# A minibinder against a toxin-antitoxin translational repressor

The target is a cytotoxic translational repressor from a toxin-antitoxin stability system, or possibly one domain of it.

Target sequence: MNKINWTSKATKQARKLDRPVRVAIVDAVEQLAEMPDCQNVKALTNHLYGYRLRVGNYRVLFDWDGSIKIVEIQEVRKRDERTY

Starting binder, 86 residues: DLSHLYFFLFRFFRRLGRLGEAAGRLLEVVEDVAAAGADDEARVDTVVARVDRVLRELGVSETERRRALRDLRREAREFFREYRQQ

This is the structural model for those sequences.
């Protein structure tokens, strides 16, 4: 199982969300302990971050490295045409 | 916890297209920076010096190294400043 660490940036972004949305995102993020065996995850190429988790209208951008078994949550963004 | 520094370096090498070659060296760099003491400038100097060593071993040109390390020093200063403010 992977340890889940939140950056200060991602934490602040999540705190701005309405409580039901924030709870859904936190619950979905907890499932990333099971990386690489996760639903709604895509690897990103040529992007700042390695992965994206889809949660409704939101995307959670994160890095993961199986050698250290850590998931680091980098950003929480609402979906638009330019969100990865 | 040093995971934030680990992924800071991870993203730096990924951005250079060198992550596959450098991945086995990241923990070593993190440990050396942790051992450098509490001074942020000493930590920045250590990050830059150790990353330069990795880049030289990978055969990265002097021109590319100079540019990358200038950017790294700036980014590392910001990184340590933000990390202390958590």
């Amino acid at each position: 199982m992977n340890k889940i660490n939140w950056t200060s940036k991602a934490t602040k972004q999540a705190r701005k969300l309405d409580r039901p949305v924030r709870v859904a995102i936190v619950d979905a993020v907890e499932q990333l302990a099971e990386m690489p065996d996760c639903q709604n995850v895509k690897a990103l190429t040529n992007h700042l971050y390695g992965y994206r988790l889809r949660v409704g209208n939101y995307r959670v951008l994160f890095d993961w490295d199986g050698s250290i078994k850590i998931v680091e949550i980098q950003e929480v963004r609402k979906r638009d045409e330019r969100t990865y | 916890d040093l995971s934030h520094l680990y992924f800071f370096l991870f993203r730096f090498f990924r951005r250079l297209g060198r992550l596959g070659e450098a991945a086995g060296r990241l923990l070593e760099v993190v440990e050396d920076v942790a051992a450098a003491g509490a001074d942020d400038e000493a930590r920045v100097d250590t990050v830059v010096a150790r990353v330069d060593r990795v880049l030289r071993e990978l055969g990265v040109s002097e021109t590319e190294r100079r540019r990358a390390l200038r950017d790294l020093r700036r980014e590392a200063r910001e990184f340590f400043r933000e990390y202390r403010q958590q």

The site is a set of strands and loops where the target's acidic D63, D65 and E72 lie among its hydrophobic L48, Y49, I68 and I70. The binder meets it mainly through helix 1. All structures and binding outcomes here come from computation, and none is measured. Each variant changes the binder and is compared with the reference, the best design so far.

## Helix 1 and the acidic patch

F10I replaces a ring that lies against the target's D65. Where this change is made, predicted affinity slips. The variant has no reliable pose, but a shorter, β-branched side chain may fill this helical position less well. The starting design remains the reference.

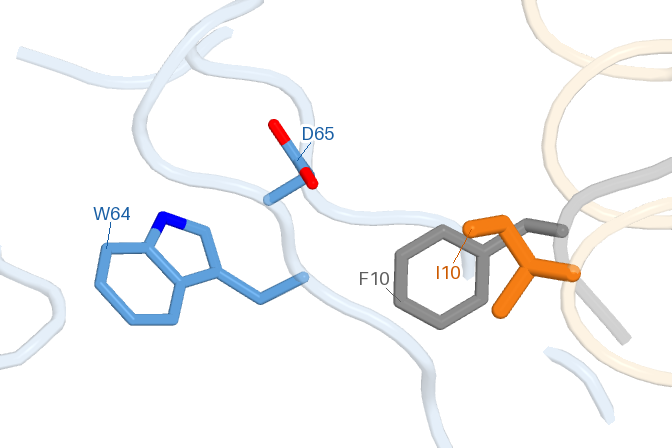
Binder change F10I near the target's W64 and D65, with the old side chain gray, the new one orange and target residues blue. The close-ups each come from a single predicted structure, whose polar contacts are dashed; some don't hold up in repeat predictions, and the text doesn't count them.

Y6R, F7I and R14Y come together. On the target, Y6 hydrogen-bonds to D65 and touches I68, F7 packs against D63, W64, D65, I68, I70 and E72, and R14 hydrogen-bonds to the backbone of Y49. The sequence containing all three is predicted to bind far more loosely. Its placement is uncertain, and no single change can be blamed.

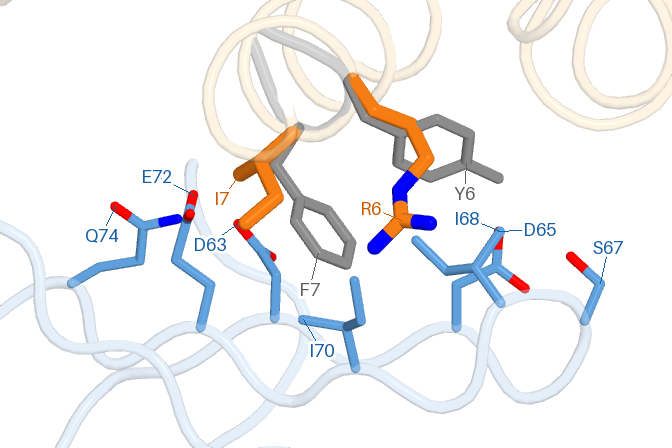
F7I and Y6R, overlaid on the reference pose, near the target's D63, D65, I68 and E72.

F7R alone exchanges that broadly packed ring for a positive charge. The way I read the prediction, it is a large loss for binding. No dependable pose emerges. Despite the acids nearby, the position probably needs a flat, nonpolar surface against the target's I68 and I70.

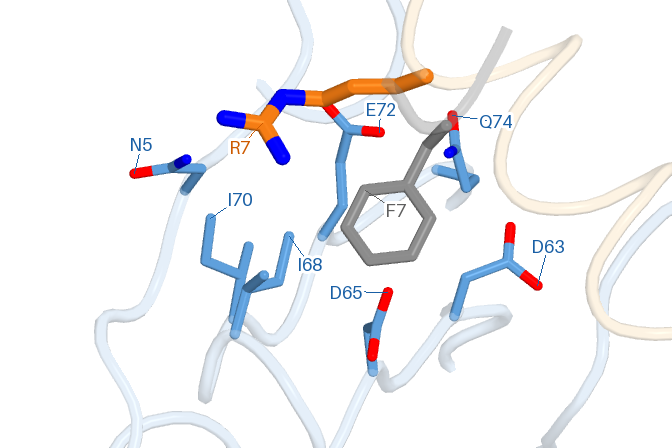
F7R among the target's D63, D65, I68, I70 and E72.

H4R joins F7R, also replacing a histidine that packs on and hydrogen-bonds to the target's E72. If both changes are made, the binder is expected to bind much worse. The complex is again unsettled. The second arginine offers no rescue, though its own effect is unknown.

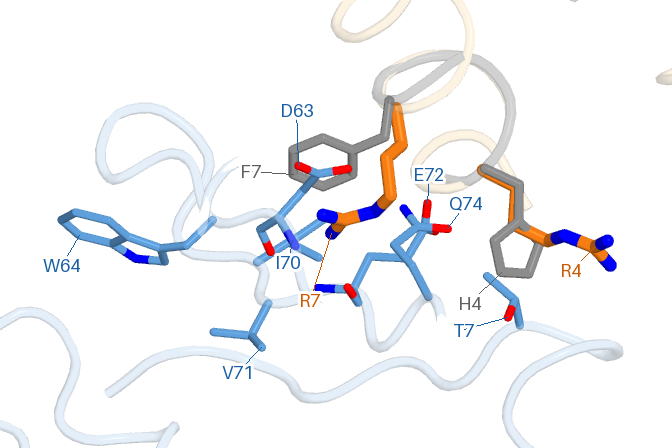
F7R and H4R, overlaid on the reference pose, near the target's D63, I70 and E72.

F7L is paired with R11T. Besides the ring, this removes an arginine that rests on the target's L48 and Y49 and forms salt bridges with its D63 and E72. With this pair, modelled affinity drops sharply. There is no trustworthy pose, and either change could be responsible.

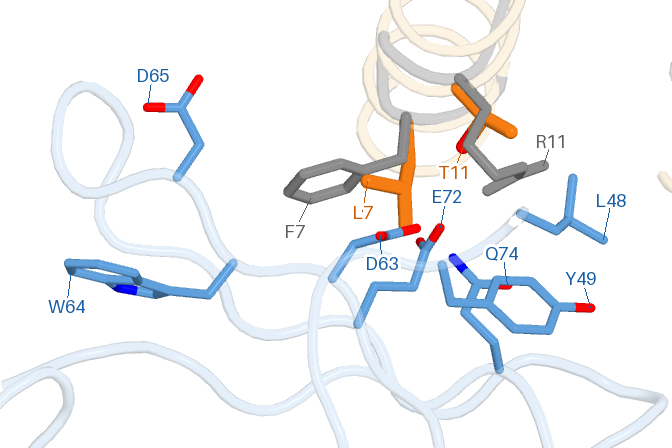
F7L and R11T, overlaid on the reference pose, near the target's L48, Y49, D63 and E72.

R11L alone trades those salt bridges for a purely nonpolar side chain. This sequence is predicted to bind more loosely. Without a firm pose, I cannot tell whether the lost charge or leucine's shape is the cause.

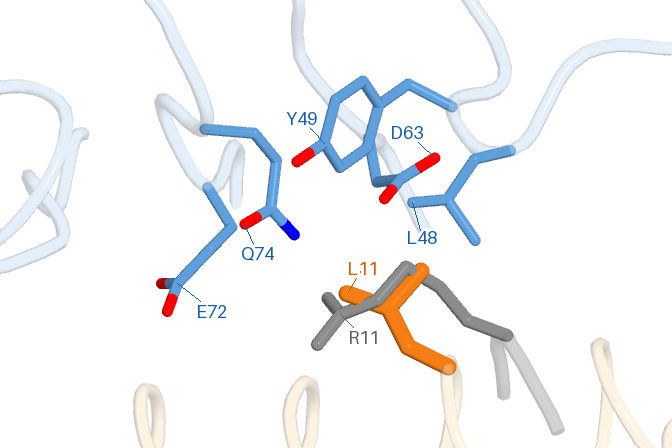
R11L beside the target's L48, Y49, D63 and E72.

F7N puts a small amide in place of the ring at the centre of the site. As I see it, this is a heavy loss for predicted binding. The binder cannot be placed with confidence, and asparagine probably covers too little of the target's nonpolar surface. The reference is still the starting design.

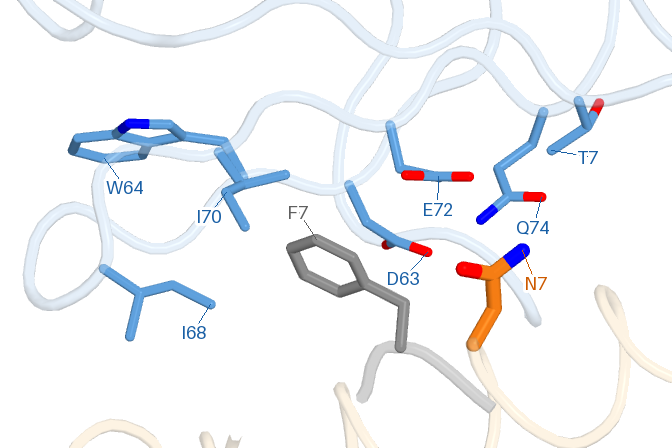
F7N near the target's D63, W64, I68 and I70.

## Helix 2 and the start of helix 1

S3G and A23K come together. S3 hydrogen-bonds to the target's N5 and packs on its I70, while A23, in helix 2, makes no lasting contact. If both changes are made, the binder is predicted to bind better. G3 only grazes the target, K23 forms a salt bridge with the target's D65, and the binder's R14 now leans on Y49. The new charge pair is a plausible cause, but neither change is tested alone. This variant becomes the reference.

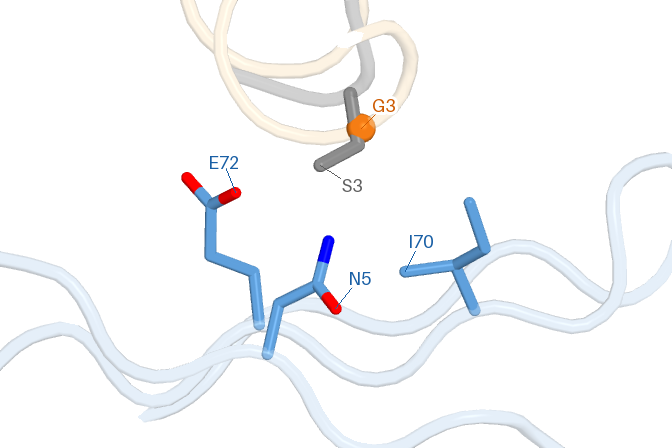
S3G beside the target's N5, I70 and E72.

L27D changes a helix 2 leucine that packs against the target's I68. Where it is made, computed affinity falls steeply. D27 hardly reaches I68. It likely gives up hydrophobic cover while bringing negative charge toward an already acidic site. The leucine stays.

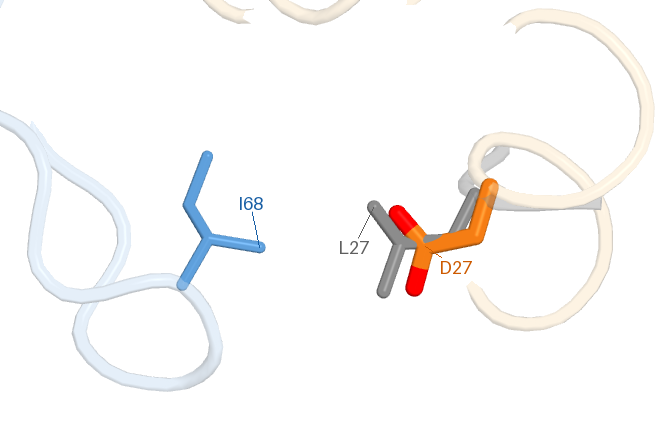
L27D next to the target's I68.

H4W enlarges the residue that hydrogen-bonds to the target's E72. The sequence containing it is predicted to bind much more loosely. W4 packs on E72 and keeps a hydrogen bond to it, now involving backbone. The binder's R11 gains contact with the target's L48 but loses its bond to Q74, while F10 stops packing on D65 and R14 on Y49. The bulky ring may shift the whole helix, and it is not kept.

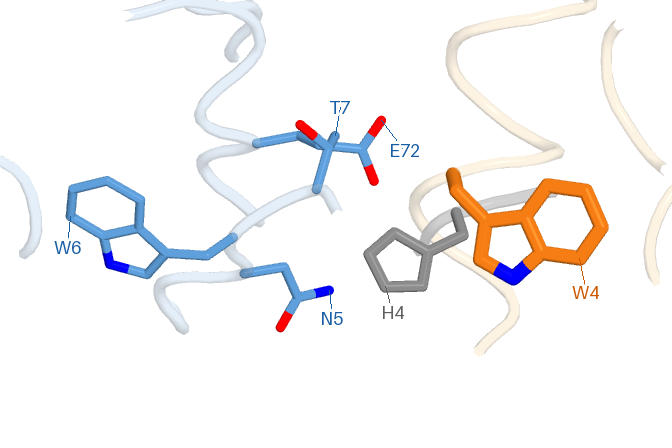
H4W near the target's N5, W6, T7 and E72.

## The middle of helix 1 and the L48–Y49 loop

R11V replaces an arginine that, in the current reference, packs on the target's Y49, pairs with its E72 and hydrogen-bonds to its Q74. To my eye, the prediction makes this a gain for binding. V11 packs on both L48 and Y49. The binder's H4 regains packing on E72, and in helix 4, E82 pairs with the target's K12 while Y83 touches its S8.

A compact nonpolar group may let the binder seat more closely. Leucine fared worse here, so hydrophobicity alone is no explanation, although that test used the starting background. R11V is carried forward.

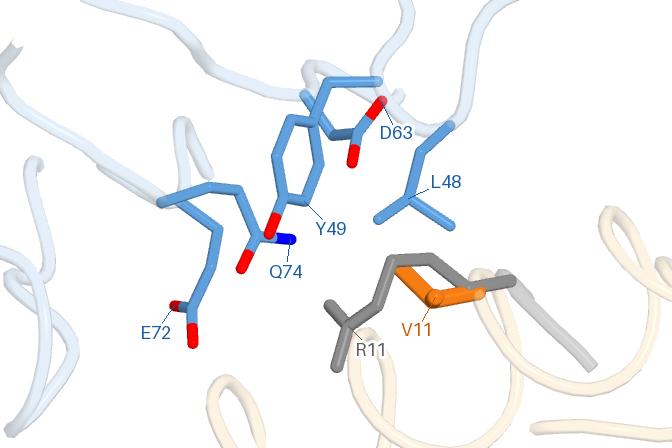
R11V beside the target's L48, Y49, E72 and Q74.

Y6F, F10L and R70A are combined. Y6 hydrogen-bonds to the target's D65 and packs on its D65 and I68, F10 lies on D63 and D65, and the binder's R70 has no steady contact. If all three are made, the binder is expected to bind better. F6 keeps the packing without the hydrogen bond, L10 just brushes D63, and A70 still makes no steady contact. The binder's R14 gains packing on the target's L48, and Y83 loses its packing on S8. These contacts do not clearly explain the gain, and all three changes enter the reference together.

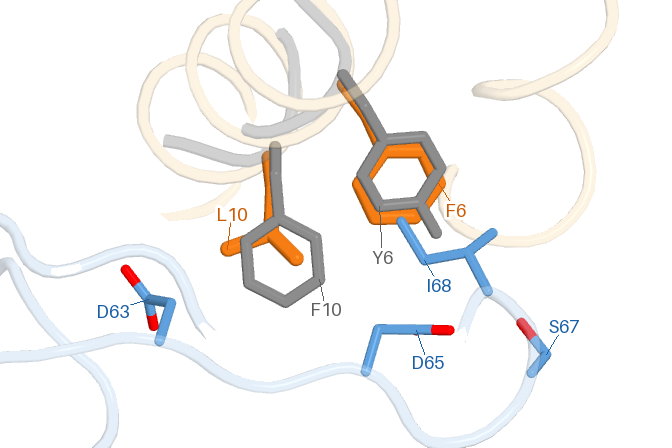
Y6F and F10L near the target's D63, D65 and I68.

F6Y, V11A and Y83Q come next. F6 rests on the target's D65 and I68, V11 on its L48 and Y49, and Y83 hydrogen-bonds to its S8 backbone. Where these changes are made, predicted affinity plunges. Y6 recovers the hydrogen bond to D65, but A11 and Q83 hold no steady contacts. The binder's R14 and R15 stop packing on L48, and H4 on N5. I suspect alanine is too small to hold the loop, though it is not isolated. The reference stands.

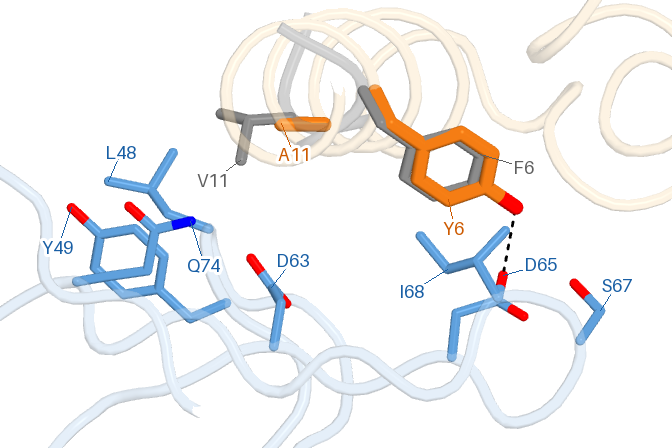
F6Y and V11A near the target's L48, Y49, D65 and I68.

## Across the helical face

F7M, K23R and Q86R alter the central ring, the salt bridge to the target's D65 and a terminal hydrogen bond to its S8. This sequence is predicted to bind far more loosely. Its docking is unresolved. Losing the ring would fit the earlier results at position 7, but the arginines may contribute.

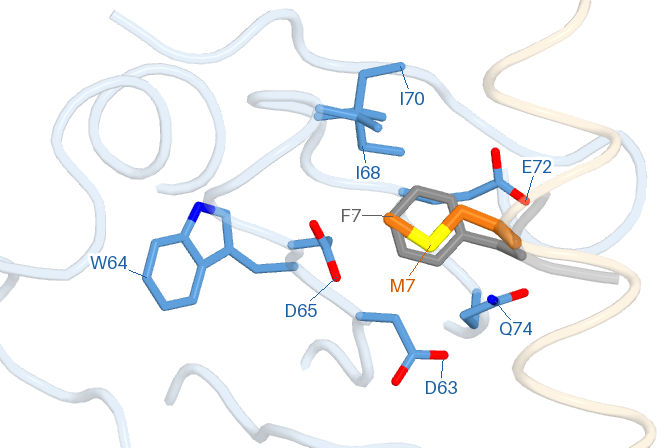
F7M among the target's D63, W64, D65, I68 and I70.

H4L and R14F replace two polar residues. H4 packs on the target's N5 and E72 and hydrogen-bonds to E72. R14 now packs on the target's L48 and Y49, hydrogen-bonds to the L48 backbone and forms a salt bridge with D63. I read the pair as a large loss for modelled binding. No convincing pose results, and neither new side chain can make the old polar bonds.

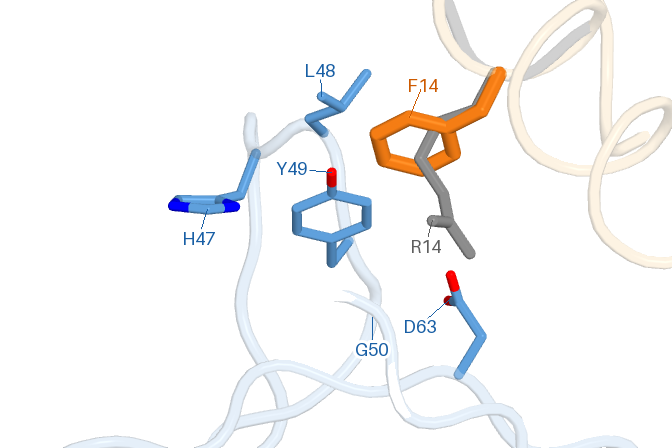
R14F, overlaid on the reference pose, near the target's L48, Y49 and D63.

R14M alone keeps a long, flexible side chain against the same loop but removes its charge. If it is made, the binder is predicted to bind much worse. The pose is uncertain, but the result suggests that packing cannot replace arginine's hydrogen bond and salt bridge.

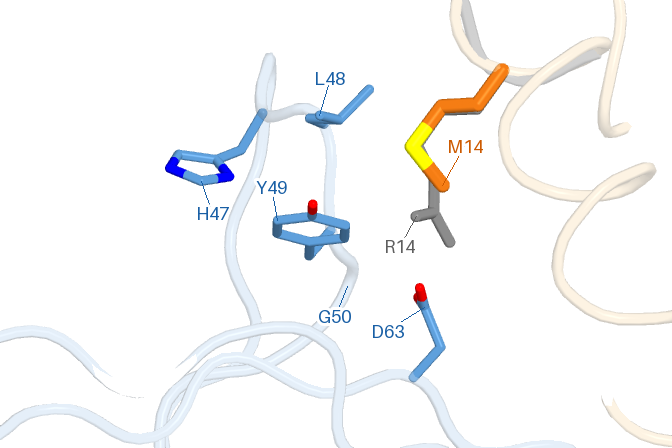
R14M, overlaid on the reference pose, near the target's L48, Y49, G50 and D63.

F6R, F7Y and L27V change three residues that all pack on the target's I68, with F6 also on D65 and F7 spanning the centre. Where they are made, computed affinity drops a long way. No reliable pose is found. The nonpolar cluster around I68 is probably disrupted, but the extra hydroxyl at position 7 cannot be judged separately. The reference is unchanged.

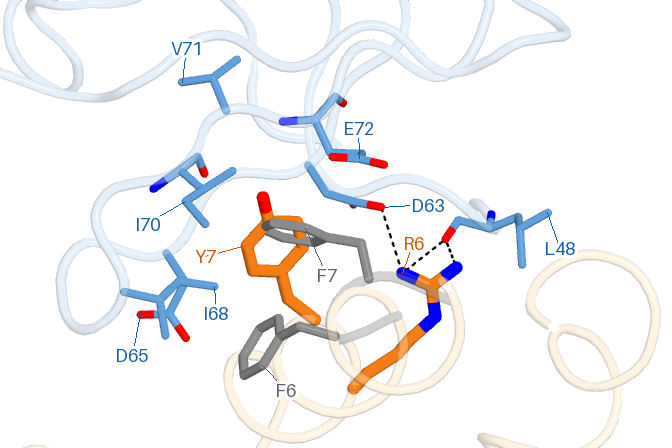
F7Y and F6R near the target's D63, D65, I68 and I70.

## What the target wants

The best design carries S3G, Y6F, F10L, R11V, A23K and R70A. It is predicted to bind far better than the start, with a confidently modelled interface.

Final binder: DLGHLFFFLLVFFRRLGRLGEAKGRLLEVVEDVAAAGADDEARVDTVVARVDRVLRELGVSETERRRALADLRREAREFFREYRQQ

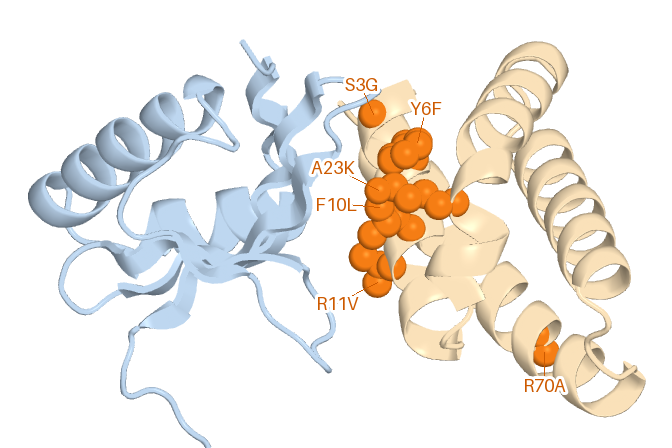
The final complex, with the target pale blue, the binder pale orange and side chains that differ from the start as orange spheres.

The predictions favor phenylalanine at binder position 7, flanked by F6 and L27 to cover the target's I68. Every variant that replaces F7 fares far worse, although only arginine and asparagine are tested alone. At position 11 they favor compact, nonpolar valine against the target's L48 and Y49.

Around this core, they favor polar partners for the target's acids: H4 for E72, R14 for D63 and the L48 backbone, and probably K23 for D65. The binder's E82, Y83 and Q86 add contacts with the target's S8, and E82 also with K12, but their separate worth is untested.

The predictions argue against a charged or small polar residue at binder position 7, an acid at 27, tryptophan at 4 and an uncharged residue at 14. Positive charge appears useful at the rim of this acidic site, while its centre calls for well-fitted nonpolar packing.